Biochemist: The target is the ComN-like post-transcriptional regulator from Lottiidibacillus patelloidae.

Target sequence: MIKGGYMLEQNMAVWKERALPVITSKLEELHMLGYERATVDEIWKVVLKKRKKKTEEPLMHDLINDILRVTPTDYMNWLTTEAITNDDWMSTFEDFKKEN

Starting minibinder sequence: SKDIKEALELAKELEEKIDEGAEVSEIAVAFKKLYKQIIENLLGKFKTPSSKEIHLAKLIEIKKYIKEYKKNKDAKKLLEKAREFASAIREEFQ

The predicted pose of the binder on its target:
Amino acid sequence: MIKGGYMLEQNMAVWKERALPVITSKLEELHMLGYERATVDEIWKVVLKKRKKKTEEPLMHDLINDILRVTPTDYMNWLTTEAITNDDWMSTFEDFKKEN
Amino acid sequence: SKDIKEALELAKELEEKIDEGAEVSEIAVAFKKLYKQIIENLLGKFKTPSSKEIHLAKLIEIKKYIKEYKKNKDAKKLLEKAREFASAIREEFQ
Repeated sequence: MIKGGYMLEQNMAVWKERALPVITSKLEELHMLGYERATVDEIWKVVLKKRKKKTEEPLMHDLINDILRVTPTDYMNWLTTEAITNDDWMSTFEDFKKEN
Repeated sequence: SKDIKEALELAKELEEKIDEGAEVSEIAVAFKKLYKQIIENLLGKFKTPSSKEIHLAKLIEIKKYIKEYKKNKDAKKLLEKAREFASAIREEFQ
């Protein structure tokens, strides 16, 4: 019995590679809209974040559709969250003070 | 505005501490003050979505170098990127 698309960590790396032309096309779209710092890895992380709540294993066409649906708002929301969410690294600054 | 003036002062302080070779712990405190001012009061004040992207991307990059400093105790990249961020903030809000 063949399961549909299948997400192990190895498969995600393979799927990222296979989807790279579509990720690159989305990247070029964001760059043309003025978001010049966007990267392949960031778009992929946006896609993975949006899929975290889905329980079904994706098919390749599901991942391609998710990439195509990434908007500038999705990217900027991810970027903002990444910049402000990380109390652990601010706590690490307090540890610098202690060690010195 | 008061919030912008405070960010400019905090950015200048951060640059000065880095330039004078202050201890990493003092630079971290100065950076934390600037970071909190930006995140809490100025996210809606960037001139363009593109400039907001640039500053947020720099913050995320600094997080990376904080983790690397924790591992290898080499602050060179961290201080360089913190200095660049302070300068970019001053340029944004001048």

Structural biologist: All the structures and binding outcomes here are computed, not measured.

Biochemist: The first trial is L43M/E53I. What do those binder residues touch?

Structural biologist: L43, in a loop, grazes target T80 and I84. E53, on helix 3, lies against target Y35, R37, Y75, M76 and L79, hydrogen-bonding to Y75 and the backbone of E36, R37 and A38. Computed binding goes down sharply from the start, and the variant cannot be placed reliably. Isoleucine cannot make those bonds, though either mutation could be responsible.

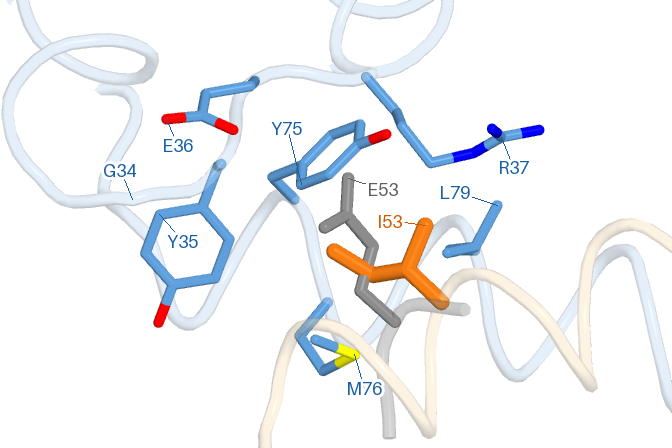
Binder E53I, with the old side chain gray, the new one orange, and target residues including Y35, R37 and Y75 blue. These views use one predicted model apiece and draw its polar contacts as dashes; the text counts only contacts that most of the models share.

Biochemist: What about L56Y/K63I, on helix 3?

Structural biologist: L56 rests on target L79, T80 and A83, while K63 hydrogen-bonds to the target backbone at E82 and T85 and leans on W89. The pair is predicted to bind far worse, with no dependable pose. Crowding by tyrosine and loss of the lysine's amino group are both plausible causes.

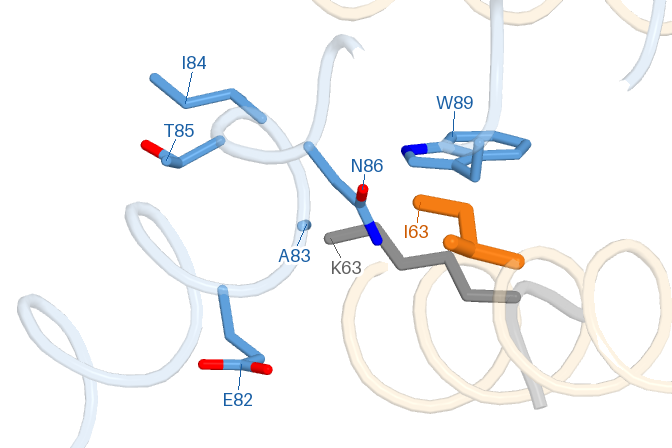
Binder K63I, overlaid on the earlier pose, near target E82, T85 and W89.

Biochemist: And V24S/S25G, on helix 2?

Structural biologist: Both original residues touch target F96. Computed binding hardly moves. S24 keeps that contact and hydrogen-bonds to the F96 backbone, while G25 brushes target K97. Binder A75 and L78 reach target F96 and F93, but binder K73 loses its salt bridge to target E99, so gains and losses may cancel.

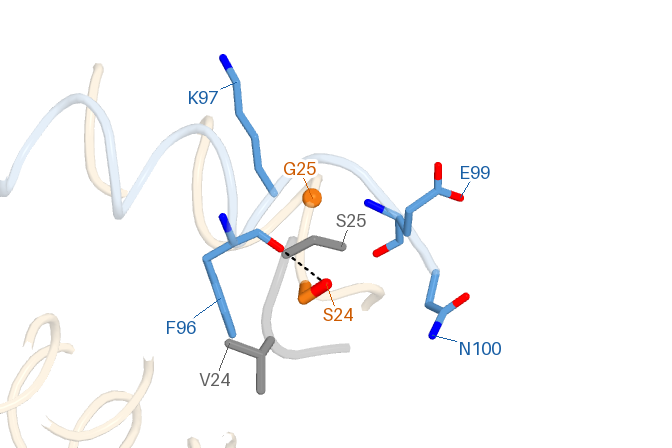
Binder V24S/S25G with target F96, K97, E99 and N100.

Biochemist: What does L43D do alone?

Structural biologist: It replaces the leucine that skims target T80 and I84. Computed binding goes down steeply, leaving no trustworthy placement. Such light contacts don't explain so large an effect. Perhaps a charge is costly beside that isoleucine, or leucine supports the binder's own loop.

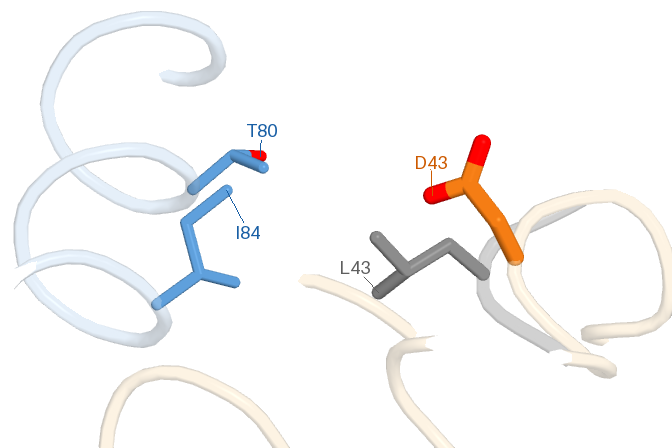
Binder L43D, superimposed on the earlier pose, beside target T80 and I84.

Biochemist: How does L43V/E53Q fare?

Structural biologist: This changes the same leucine and the glutamate bonded to the target's E36 to A38 backbone. It is predicted to bind worse. V43 makes no lasting contact. Q53 keeps the packing and the bond to target Y75 but loses the backbone bonds. A carboxylate probably suits those backbone NH groups better than an amide, although valine may share the blame.

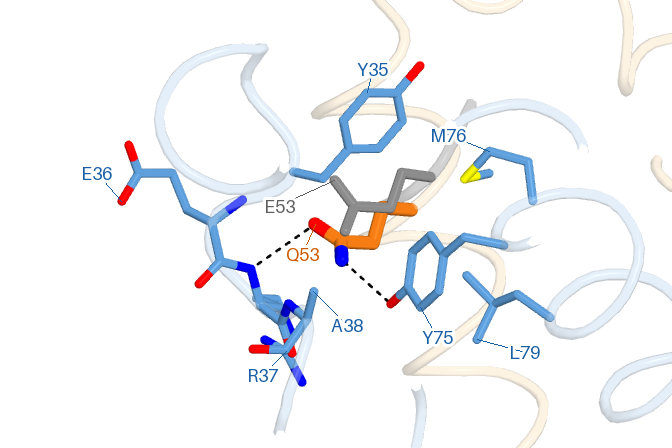
Binder E53Q among target Y35, E36, R37, A38 and Y75.

Biochemist: Next is F31L/K32F, on helix 2.

Structural biologist: F31 sits against target W89 and F93, and K32 touches target M90 and F93 and forms a salt bridge with E94. Predicted binding is about the same. L31 retains only W89, F32 covers W89, M90 and F93, and binder I62 also meets W89. Added nonpolar contact may offset the missing salt bridge.

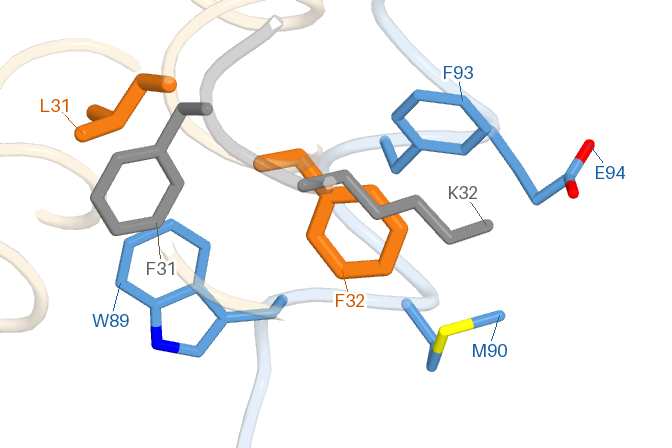
Binder F31L/K32F against target W89, M90, F93 and E94.

Biochemist: And K63V by itself?

Structural biologist: That removes the lysine lying along target W89 and bonding to the E82 and T85 backbone. The variant is predicted to bind far worse, and its pose is uncertain. Here position 63 is isolated, and the likely need is a long side chain that donates hydrogen bonds, which valine cannot meet.

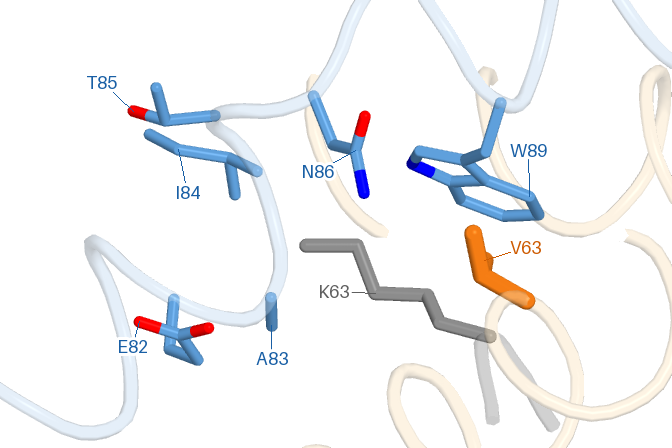
Binder K63V, laid onto the earlier pose, with target E82, T85 and W89.

Biochemist: What happens with I60F/I66W?

Structural biologist: On helix 3, I60 contacts target L79, E82 and A83, and I66 contacts target W89, T92 and F93. Computed binding goes down a long way, with no convincing complex. The larger rings may not fit, but I can't separate their effects.

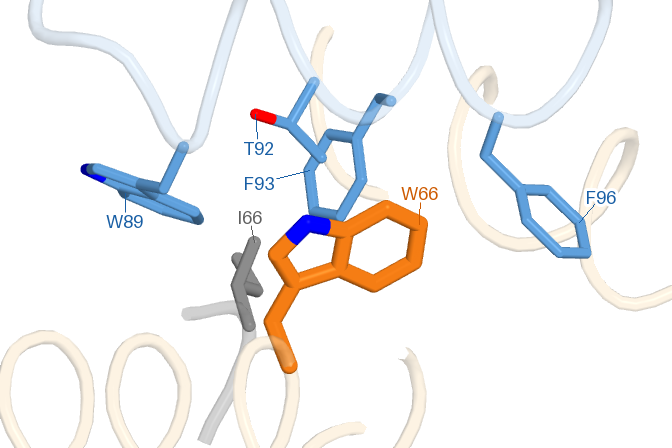
Binder I66W near target W89, T92, F93 and F96.

Biochemist: How about K52R/K67E, on the same helix?

Structural biologist: K52 rests on target M76, while K67 has no regular partner. This one is predicted to bind worse. Without a reliable pose, contacts offer no explanation, though a new negative charge might be unwelcome near the target's acidic residues.

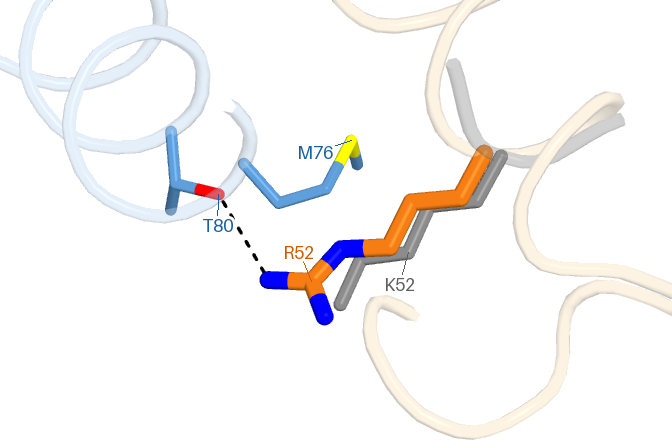
Binder K52R beside target M76 and T80.

Biochemist: What does the binder mutation Y35I do?

Structural biologist: That helix 2 tyrosine hydrogen-bonds to the backbone of target A83 and touches W89 and M90. Computed binding stays roughly level. I35 still meets W89, and binder L59 and I62 join it, perhaps making up for the lost bond. The starting design remains the running best.

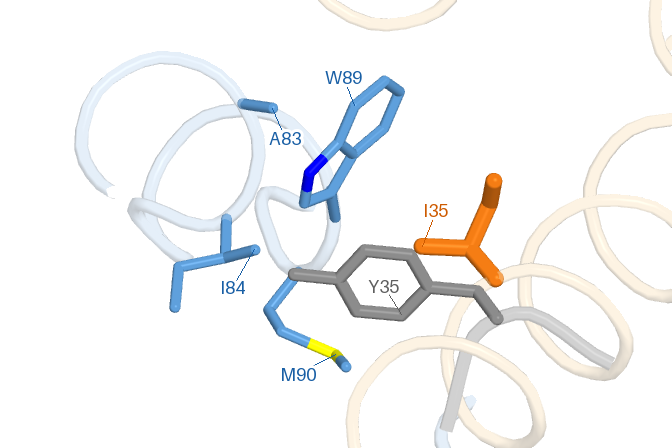
Binder Y35I with target A83, I84, W89 and M90.

Biochemist: And F31M/K63R?

Structural biologist: Both old residues touch target W89, with F31 also on target F93 and K63 bonded to the target backbone. Predicted binding is essentially unchanged. M31 keeps F93, while R63 forms a salt bridge with target E82 and lies against N86 and W89. Some nearby packing shifts too. Unlike valine or isoleucine, arginine stays long and positive, which probably explains the tolerance.

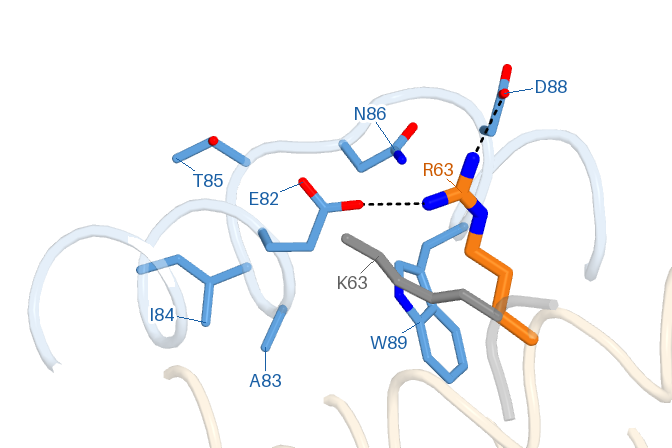
Binder K63R near target E82, N86 and W89.

Biochemist: What comes of L43R/K67N?

Structural biologist: L43 lightly touches target T80 and I84, and K67 holds nothing consistently. Computed binding goes down. N67 hydrogen-bonds to target D87, but R43 finds no stable partner. Despite gains elsewhere, binder A28 and F31 lose target F93 and W89, respectively, and binder Y35 loses its bond to target A83. Losing the leucine is my suspicion, given the earlier trials.

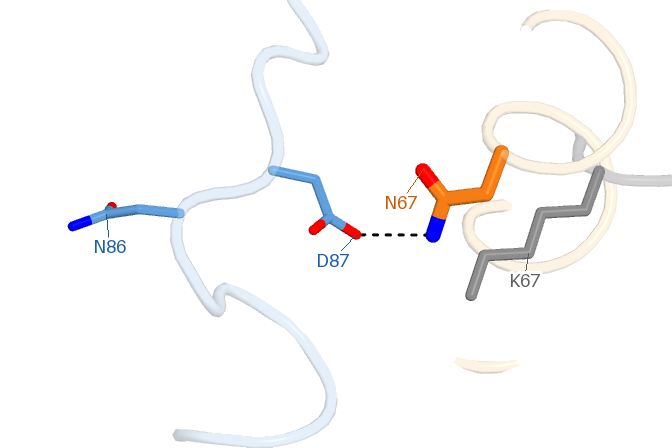
Binder K67N beside target N86 and D87.

Biochemist: Then F31M/I39K?

Structural biologist: F31 contacts target W89 and F93, and I39, also on helix 2, contacts target I84. The variant is predicted to bind about as well as the running best. M31 keeps only F93, while K39 holds I84 and adds a salt bridge to target D87. The target's A83 backbone bonds to binder K63 instead of binder Y35. These exchanges seem to balance.

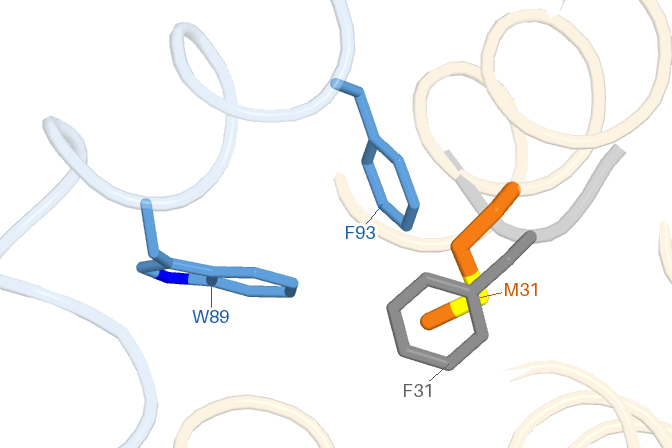
Binder F31M against target W89 and F93.

Biochemist: What about A57S?

Structural biologist: A57, on helix 3, sits against target R37. Computed binding goes up, making this the new running best. S57 touches the same arginine, so the contacts don't explain the gain. A small polar group may suit that charged neighbor, but no new hydrogen bond appears.

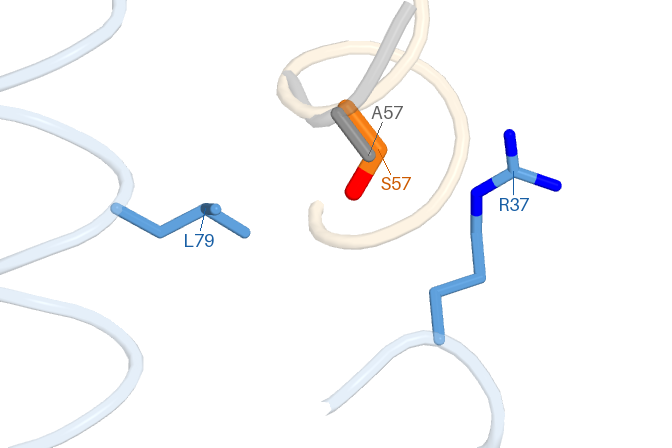
Binder A57S with target R37 and L79.

Biochemist: With S57 carried forward, what does V29E/E61D do?

Structural biologist: V29, on helix 2, has no persistent contact, and E61, on helix 3, just reaches target R37. There is little change in computed binding, so neither mutation is kept. E29 brushes target K97, and D61 forms a salt bridge with R37. Surface charge pairs compete with water, which may limit their value.

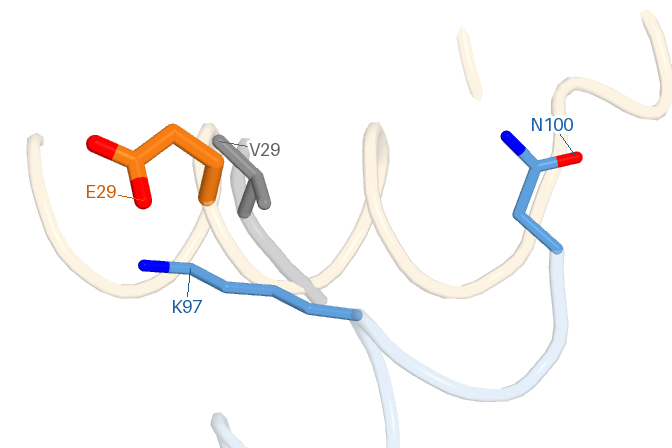
Binder V29E near target K97 and N100.

Biochemist: And V24W/L43Y?

Structural biologist: V24 lies on target F96, and L43 skims target T80 and I84. The result is predicted to bind much worse. W24 spans target F93 and F96, and Y43 touches and hydrogen-bonds to T80. However, binder S25 loses a bond to target N100, and binder A28 leaves F96. Extra bulk at either site may disturb the fit even while adding contacts.

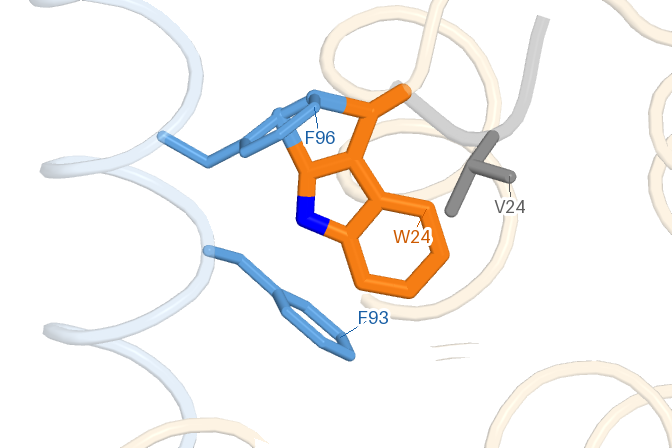
Binder V24W against target F93 and F96.

Biochemist: How does K58Y/I60V compare?

Structural biologist: On helix 3, K58 lacks a settled partner, while I60 touches target L79, E82 and A83. This pair is predicted to bind better and joins S57 in the running best. Y58 grazes target R37, and V60 keeps E82 and A83 but releases L79. The smaller valine may seat the helix more comfortably, or the tyrosine may help; neither is tested alone.

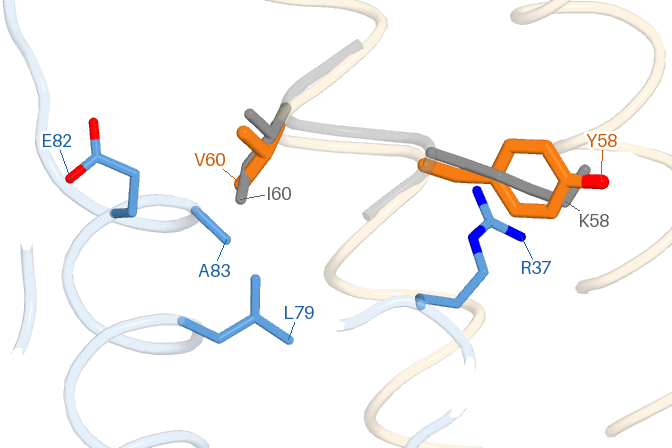
Binder K58Y/I60V with target R37, L79, E82 and A83.

Biochemist: What about S50T/Y69I, at opposite ends of that helix?

Structural biologist: S50 hydrogen-bonds to the backbone of target G34, and Y69 rests on target F96. Computed binding goes up, and both mutations are carried forward. T50 nestles against target G34 and Y35, while I69 has no lasting contact. Binder S25 gains target K97 and binder K63 bonds to the target's A83 backbone, though binder A28 loses F96 and binder Y35 loses a backbone bond to target I84. Threonine's extra methyl may improve packing, but either mutation could drive the gain.

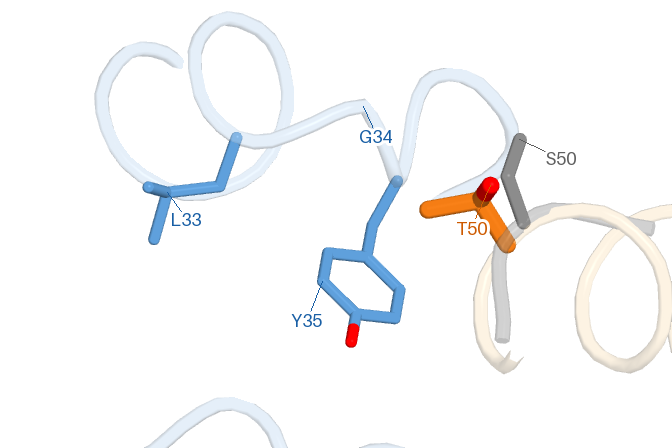
Binder S50T beside target L33, G34 and Y35.

Biochemist: And Y35L/S57D in the binder?

Structural biologist: Binder Y35 bonds to the target's A83 backbone and touches W89, while S57 sits against target R37. Computed binding goes down heavily, and no credible pose emerges. Since isoleucine is tolerated at 35 in the starting design, I suspect the aspartate, which might repel binder E53 despite the neighboring arginine. Leucine could also contribute.

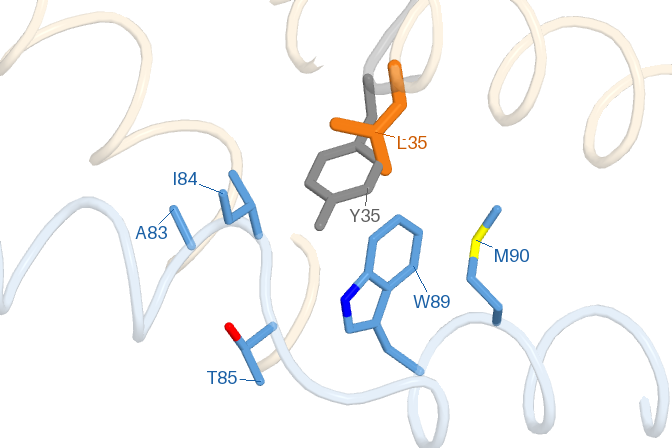
Binder Y35L near target A83, I84 and W89.

Biochemist: Which design is best overall?

Structural biologist: The one carrying S50T/A57S/K58Y/I60V/Y69I, which is predicted to bind far better than the start and has a confidently modelled interface.

Final sequence: SKDIKEALELAKELEEKIDEGAEVSEIAVAFKKLYKQIIENLLGKFKTPTSKEIHLSYLVEIKKYIKEIKKNKDAKKLLEKAREFASAIREEFQ

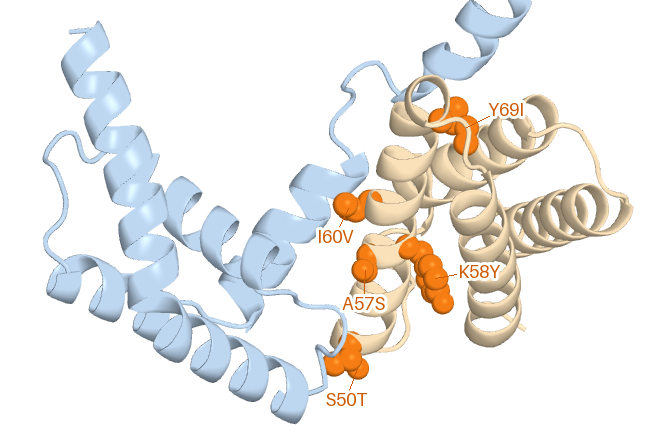
The whole final complex, with the target pale blue, the binder pale orange and side chains that differ from the start as orange spheres.

Biochemist: So what does this target want from a binder?

Structural biologist: The predictions favor polar anchors on helix 3 that engage the target's backbone: glutamate at 53 for R37 and A38, along with the Y75 side chain, and a long positive residue at 63 near E82 and T85. Between them, binder L56 and V60 supply modest nonpolar side chains for the target surface from L79 to A83. Binder T50, S57, Y58 and E61 line the target loop from G34 to R37, though only S57 has an individually established predicted benefit.

Binder positions 28, 31, 32, 35 and 66 cover target W89, M90 and F93, a patch that appears to want nonpolar contact but accepts alternatives at 31, 32 and 35.

The predictions also favor keeping binder L43 despite its light contact, since every variant replacing it is expected to bind worse. They argue against short nonpolar residues at 63 and, less certainly because the mutations come paired, against losing the carboxylate at 53, adding large rings at 24, 56, 60 or 66, or placing aspartate at 57.